# Design review: a nanobody against a DUF1326 protein

The target is a DUF1326 domain-containing protein from a Kordiimonadaceae bacterium, and the binder is a 113-residue nanobody. Nothing here has been made or assayed: structures and outcomes alike are computed.

Target sequence: MAECCSCEIPCPCNFGLGTNMQCDGNRLIEIYQGSIGEHDLAGIRFVVTFEMGVWSRIYVDENMSESQKDAFDAIFPIGFAGFASQARSIDTVAISVDRQDDLIIKFSTPVSTVEMSPVQGRDGGLITVDGLPYNAFYNYVQYQAVVHTHDGPEHNWSHKGTNGFTSRMIAKG

Starting design: QVQLQESGGGLVQAGGSLRLSCAASGNIDPKRARGWYRQAPGKEREFVAAIYLLDNTVYADSVKGRFTISRDNAKNTVYLQMNSLKPEDTAVYYCASGWNDYWGQGTQVTVSS

Structure prediction before any mutation:
């Protein structure tokens, strides 16, 4: 997954240390492999636009097949229950994703645009974090927002230099 | 044309119960997700409950333990059992397909104190 939010770097919410747990964000989720029952999860793609703990809006890739849509319905209430319980909408939209040599990541929906780049670490390498308290945050790589805009039905924002990350979500039932 | 039709709304005293029904036309897959939303005057529409493909259910925190969503696939109908009703539950209740492609016209629920 890839996310930008409104938090400063480092984001205390991702460490489980935030007192208010408030951030405005866009999270791209792409499932590369997995199953639930007889449903193959590979190729599921959606963006969650959110104010953490307050609301979410779910934007599902319009190019998903009918079997992938069924797989989404099977996994979403289990793997993403927190967003599901606060979702104001689930819409089928065009989603654009562009990755440049695993460095710059761009993704967009009709209402949000994200461009994010890695924060440089020692020797110009990636900054990684291990041992974070959430199953969604395996192989966490620290990014920053180059562009993060949202112009939605109820809210809008624009952020630069704020928190971004990539990670793997690893779950088993 | 696909239609979702809500019924079962009305006036009830606080602490009382109502059961809402959402009948769907045959165009809507009876196994796919369906949800309930509500809107009070002057407020944004909010999520209430949904039932998903494998019968997993999700509830807003404000209704957990009081409301139960269920469905009858043979009738292509989803139900919302509302118990222990409070005045703050007063709203128009809408049924929607799980991907919000189709919405019903809404049914009024009014809870008197």
């Amino acid at each position: 997954m890839a996310e930008c939010c409104s938090c400063e770097i480092p984001c205390p919410c991702n460490f489980g240390l935030g007192t208010n747990m408030q951030c405005d964000g866009n999270r791209l989720i792409e499932i590369y492999q997995g199953s639930i029952g007889e449903h193959d999860l590979a190729g599921i793609r959606f963006v969650v636009t959110f104010e953490m703990g307050v609301w979410s809006r779910i934007y599902v890739d319009e190019n998903m097949s009918e079997s992938q849509k069924d797989a989404f319905d099977a996994i979403f209430p289990i793997g993403f229950a927190g967003f599901a319980s606060q979702a104001r909408s689930i819409d089928t939209v065009a989603i654009s994703v562009d990755r440049q040599d695993d460095l710059i990541i761009k993704f967009s929906t009709p209402v949000s645009t994200v461009e994010m780049s890695p924060v440089q670490g020692r020797d110009g390498g990636l900054i990684t974090v291990d041992g974070l308290p959430y199953n969604a945050f395996y192989n966490y790589v620290q990014y920053q927002a180059v562009v993060h805009t949202h112009d939605g039905p109820e809210h809008n924002w624009s952020h630069k230099g704020t928190n971004g990350f990539t990670s793997r979500m690893i779950a088993k039932g | 044309q696909v239609q979702l039709q809500e019924s079962g709304g009305g006036l009830v005293q606080a602490g009382g119960s109502l059961r809402l029904s959402c009948a769907a036309s045959g165009n809507i897959d009876p196994k796919r997700a369906r949800g309930w939303y509500r809107q009070a005057p002057g407020k944004e529409r909010e999520f209430v409950a949904a039932i998903y493909l494998l019968d997993n259910t999700v509830y807003a925190d404000s209704v957990k333990g009081r409301f139960t969503i269920s469905r009858d696939n043979a009738k292509n109908t989803v139900y919302l059992q509302m118990n222990s009703l409070k005045p703050e539950d007063t709203a128009v209740y809408y049924c929607a397909s799980g991907w919000n492609d189709y919405w019903g016209q809404g049914t009024q629920v009014t809870v008197s104190s």

Numbering is sequential along each chain and follows no antibody scheme. The starting design sits across a helical stretch of the target and a neighboring strand. In CDR1, Arg32 forms salt bridges with target Glu66 and Asp70, and the Ala33 backbone hydrogen-bonds to target Asp73. In CDR2, Tyr52, Leu53, Leu54, Asn56 and Val58 cover a largely nonpolar surface around target Pro77. CDR3 places Trp99 against target Val60, Lys69 and Phe72, while Asn100 bonds to the backbone of target Ile90. Framework residues Tyr37 and Glu44 meet target Arg88.

## The helical face

The predicted binding call for V58N is a large loss. Binder Val58 rests against target Pro77, Ala84 and Ser85, and the mutant cannot be placed reliably. An amide is probably a poor substitute for a small hydrocarbon side chain on this mostly nonpolar patch.

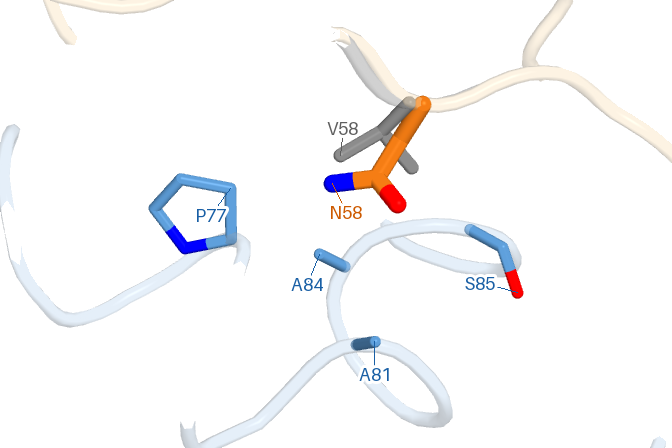
V58N, with the old side chain in gray, the new one in orange, and target Pro77, Ala81, Ala84 and Ser85 in blue. The close-ups each come from a single predicted structure, whose polar contacts are dashed; the text counts only contacts that most of the models share.

Predicted binding after Y52M deteriorates sharply. The binder's Tyr52 lies against target Asp73, Phe76 and Pro77, whereas methionine yields no dependable complex. Methionine is hydrophobic but flexible, which suggests that nonpolar character alone cannot replace tyrosine.

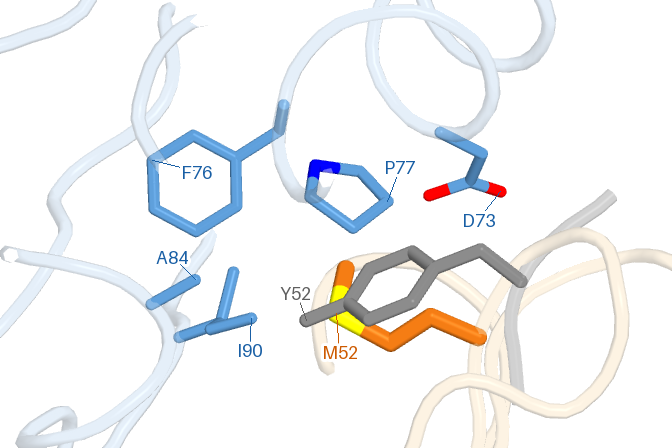
Y52M beside target Asp73, Phe76 and Pro77.

The complex bearing Y52R/W99E is predicted to be far looser than with the starting design. Both binder aromatics become charged, including the tryptophan that donates a hydrogen bond to target Asp73. No trustworthy arrangement emerges, and this mutant alone cannot divide the loss between its mutations.

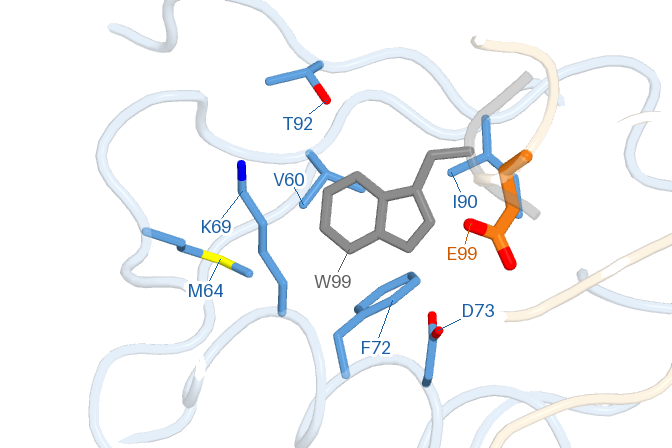
W99E from the double mutant, laid onto the earlier design's pose, with target Val60, Lys69, Phe72 and Asp73.

In this binder, Y52T greatly reduces modelled binding. Threonine keeps a hydroxyl but is probably too short to cover target Phe76 and Pro77 as the ring does. The mutant's own contacts are too uncertain to read.

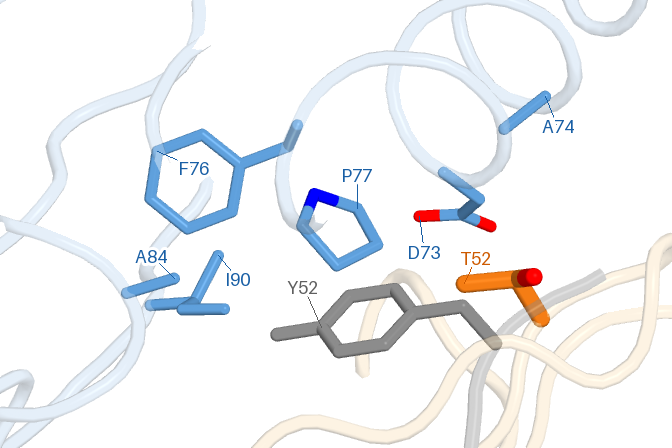
Y52T near target Asp73, Phe76 and Pro77.

In the W99E mutant, the binder's predicted hold is much weaker. This mutation is thus enough by itself to leave the complex poorly defined. Glutamate plausibly gives up the packing against target Val60 and Phe72 while bringing negative charge toward target Asp73.

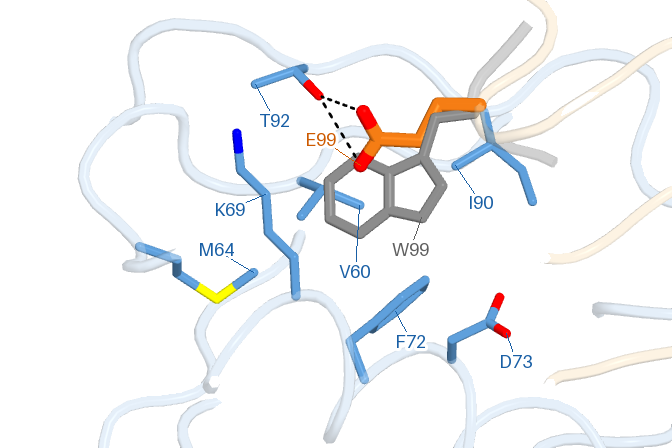
W99E among target Val60, Lys69, Phe72 and Asp73.

## The rim and the acidic patch

The computed call for R32K/N56L is a large loss. Binder Arg32 pairs with target Glu66 and Asp70, and binder Asn56 touches target Pro77 and Ile78. Lysine keeps the charge with less hydrogen-bonding capacity, and leucine removes a polar group. With no reliable structure and neither mutation isolated, the cause stays open.

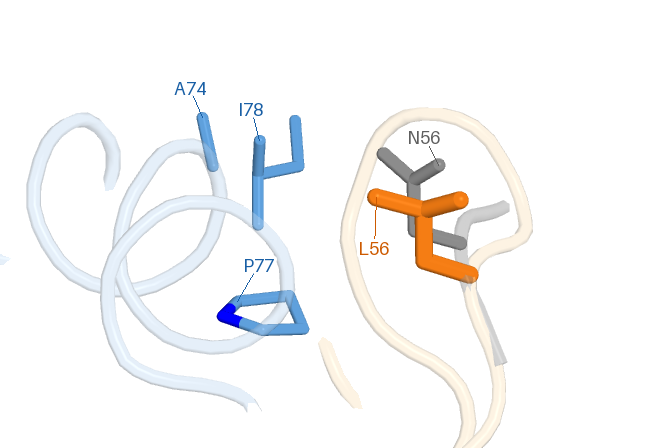
N56L beside target Ala74, Pro77 and Ile78.

Predicted binding after Y59S/G98P improves, making this the best design so far. Binder position 59 only grazes target Ser85 before and after. Binder Gly98 brushes target Ile90, while Pro98 has no consistent partner, and binder Asp29 now approaches the like-charged target Asp70. These contacts do not explain the gain. Proline might stiffen CDR3, but neither mutation can take the credit alone, and both are carried forward.

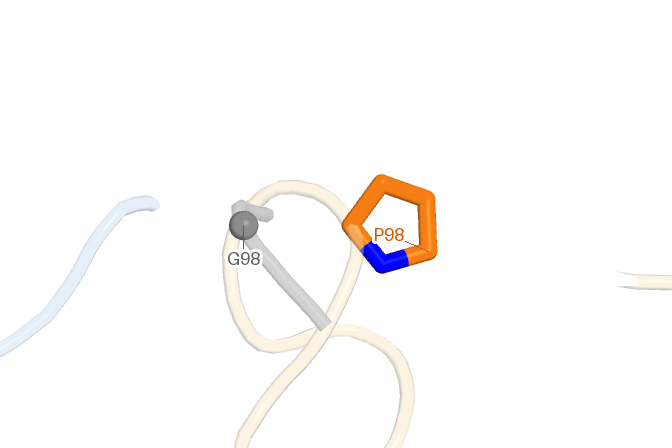
G98P, with no target residue near enough to be drawn.

With A33T, the complex is expected to be far looser than with the best design so far. The binder's Ala33 bonds to target Asp73 through its backbone, while Thr33 does so through its side chain. A branched residue may disturb a favorable backbone geometry, and relief of the charge clash between binder Asp29 and target Asp70 evidently does not compensate.

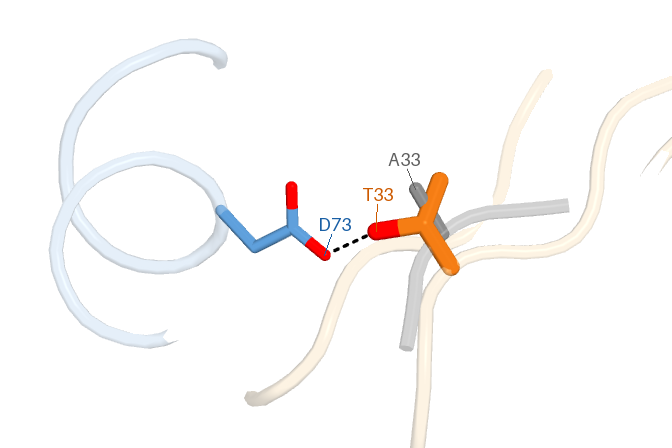
A33T next to target Asp73.

## CDR3 and the surface around target Phe72

R32K/W99D sharply reduces predicted binding. In the best design so far, Arg32 keeps its salt bridges and Trp99 leans on target Val60, Lys69, Phe72 and Asp73. The mutant has no credible placement. An acid at binder position 99 recalls W99E, although the lysine may also contribute.

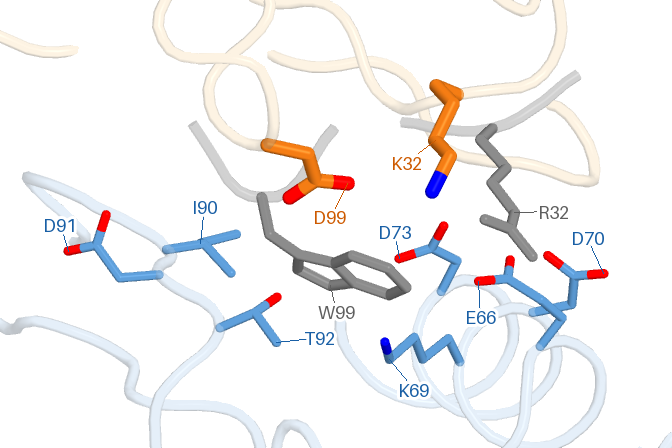
R32K/W99D with target Glu66, Lys69, Asp70 and Asp73.

In the W99F mutant, the modelled hold is stronger, and the mutation joins the best design so far. Binder Phe99 retains contact with target Val60, Lys69 and Phe72 but leaves target Asp73, and binder Asp29 no longer sits close to target Asp70. The smaller ring may fit this surface better, and the indole's hydrogen-bond donor appears dispensable.

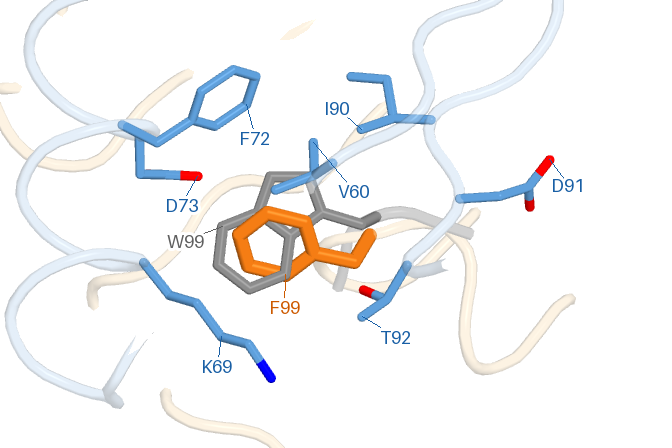
W99F among target Val60, Lys69, Phe72 and Asp73.

## Around target Pro77, Asp73 and Ile90

The predicted call for N56T is essentially no change, so the binder keeps Asn56. Threonine touches target Pro77 and Ile78 just as asparagine does, suggesting that either small polar side chain can serve.

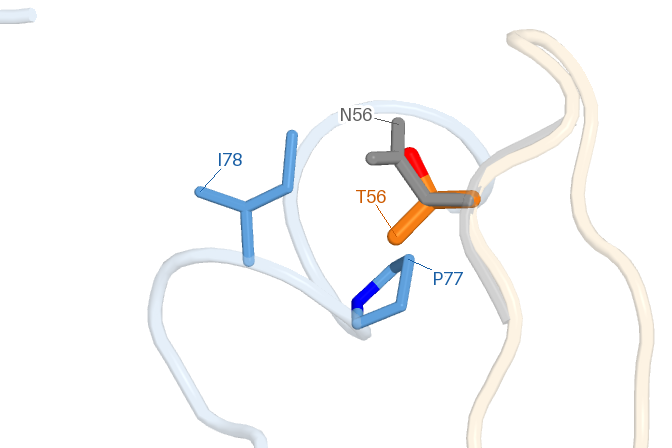
N56T beside target Pro77 and Ile78.

Computed binding after Y52F deteriorates severely. The binder's ring still meets target Asp73, Phe76 and Pro77, so local contacts do not explain the loss. Elsewhere, binder Phe47 gains target Ala87, but binder Arg32 loses its bond to the backbone of target Glu66, and target Arg88 loses its packing with binder Tyr37 and its salt bridge with binder Glu44. The hydroxyl may help seat the binder, though no hydrogen bond from it to the target is seen.

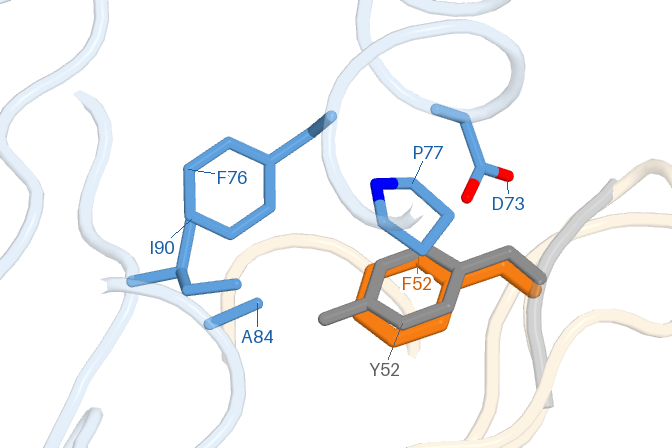
Y52F against target Asp73, Phe76 and Pro77.

The complex bearing A33Y is predicted to be tighter, and this mutant becomes the best design so far. Unlike threonine, binder Tyr33 preserves the backbone bond to target Asp73, and its ring reaches target Ile90. Binder Tyr52, Phe47 and Phe99 gain contacts with target Ile90, Arg88 and Asp73, respectively. Better coverage of the nonpolar isoleucine plausibly drives the gain. The Arg32, Tyr37 and Glu44 interactions that the binder loses with Y52F vanish here too, so their loss alone is unlikely to explain that result.

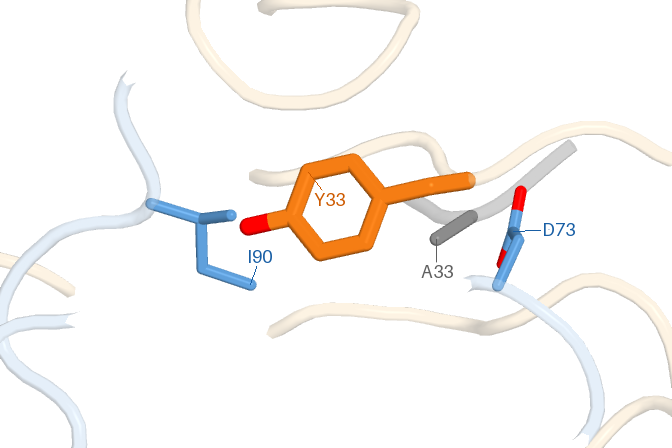
A33Y with target Asp73 and Ile90.

In this binder, Y52Q greatly reduces expected binding. Binder Tyr52 now spans target Phe76, Pro77 and Ile90, and the glutamine mutant finds no convincing position. A flexible polar chain probably cannot stand in for a flat ring among these hydrophobic residues.

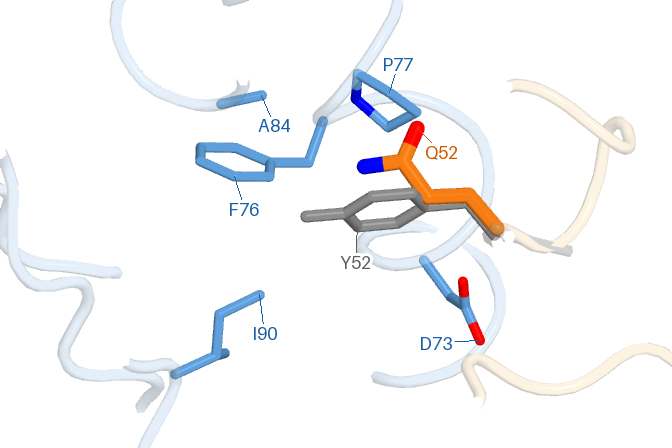
Y52Q laid onto the earlier design's pose, with target Phe76, Pro77 and Ile90.

With L53S, the binder's predicted hold is far weaker. Binder Leu53 fits against target His39, Asp70, Asp73 and Ala74, with a backbone bond to Asp73. Serine keeps that bond and adds hydrogen bonds to target Asp73 and the Ala74 backbone, but its packing shrinks to Asp73 alone. The new bonds, which must compete with water, apparently cannot repay the lost surface coverage.

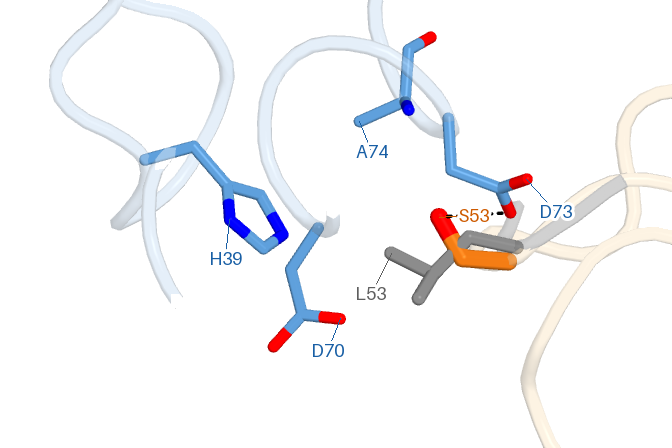
L53S near target His39, Asp70, Asp73 and Ala74.

The modelled call for Y52L/N100L is a large loss. The binder gives up both the Tyr52 ring and the Asn100 amide that bonds to the backbone of target Ile90, and the resulting complex is uncertain. The loss agrees with the other replacements of Tyr52, but the effect of N100L itself is unknown.

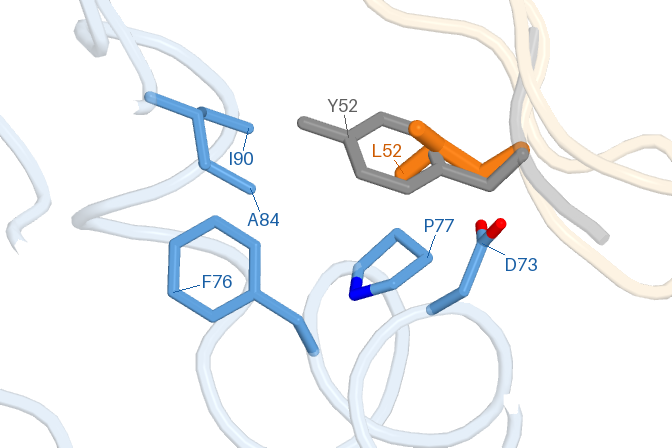
Y52L from the double mutant, laid onto the earlier design's pose, with target Phe76, Pro77 and Ile90.

## The interface as a whole

The best design overall carries A33Y/Y59S/G98P/W99F. It is predicted to bind far better than the start, with a confidently modelled interface.

Final design: QVQLQESGGGLVQAGGSLRLSCAASGNIDPKRYRGWYRQAPGKEREFVAAIYLLDNTVSADSVKGRFTISRDNAKNTVYLQMNSLKPEDTAVYYCASPFNDYWGQGTQVTVSS

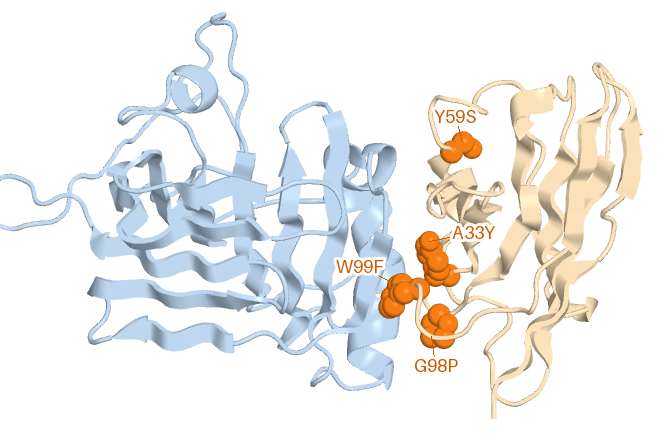
The final complex, with the target in pale blue, the binder in pale orange, and side chains that differ from the start as orange spheres.

The predictions favor a binder that covers target Phe72, Phe76, Pro77 and Ile90 with aromatic rings while offering backbone hydrogen bonds to target Asp73. On the binder, that means tyrosine at 52, where even phenylalanine falls well short, tyrosine at 33 and phenylalanine at 99. Nonpolar Leu53 and Val58 support this core, while position 56 accepts asparagine or threonine.

The favored design also keeps binder Arg32 against target Glu66 and Asp70, binder Asn100 along the target strand, and the binder's Ser59 and Pro98 pair, although none is examined alone. The predictions argue against an acid at binder position 99, threonine at 33, any tested replacement of Tyr52, and trading the packing at 53 or 58 for a small polar side chain.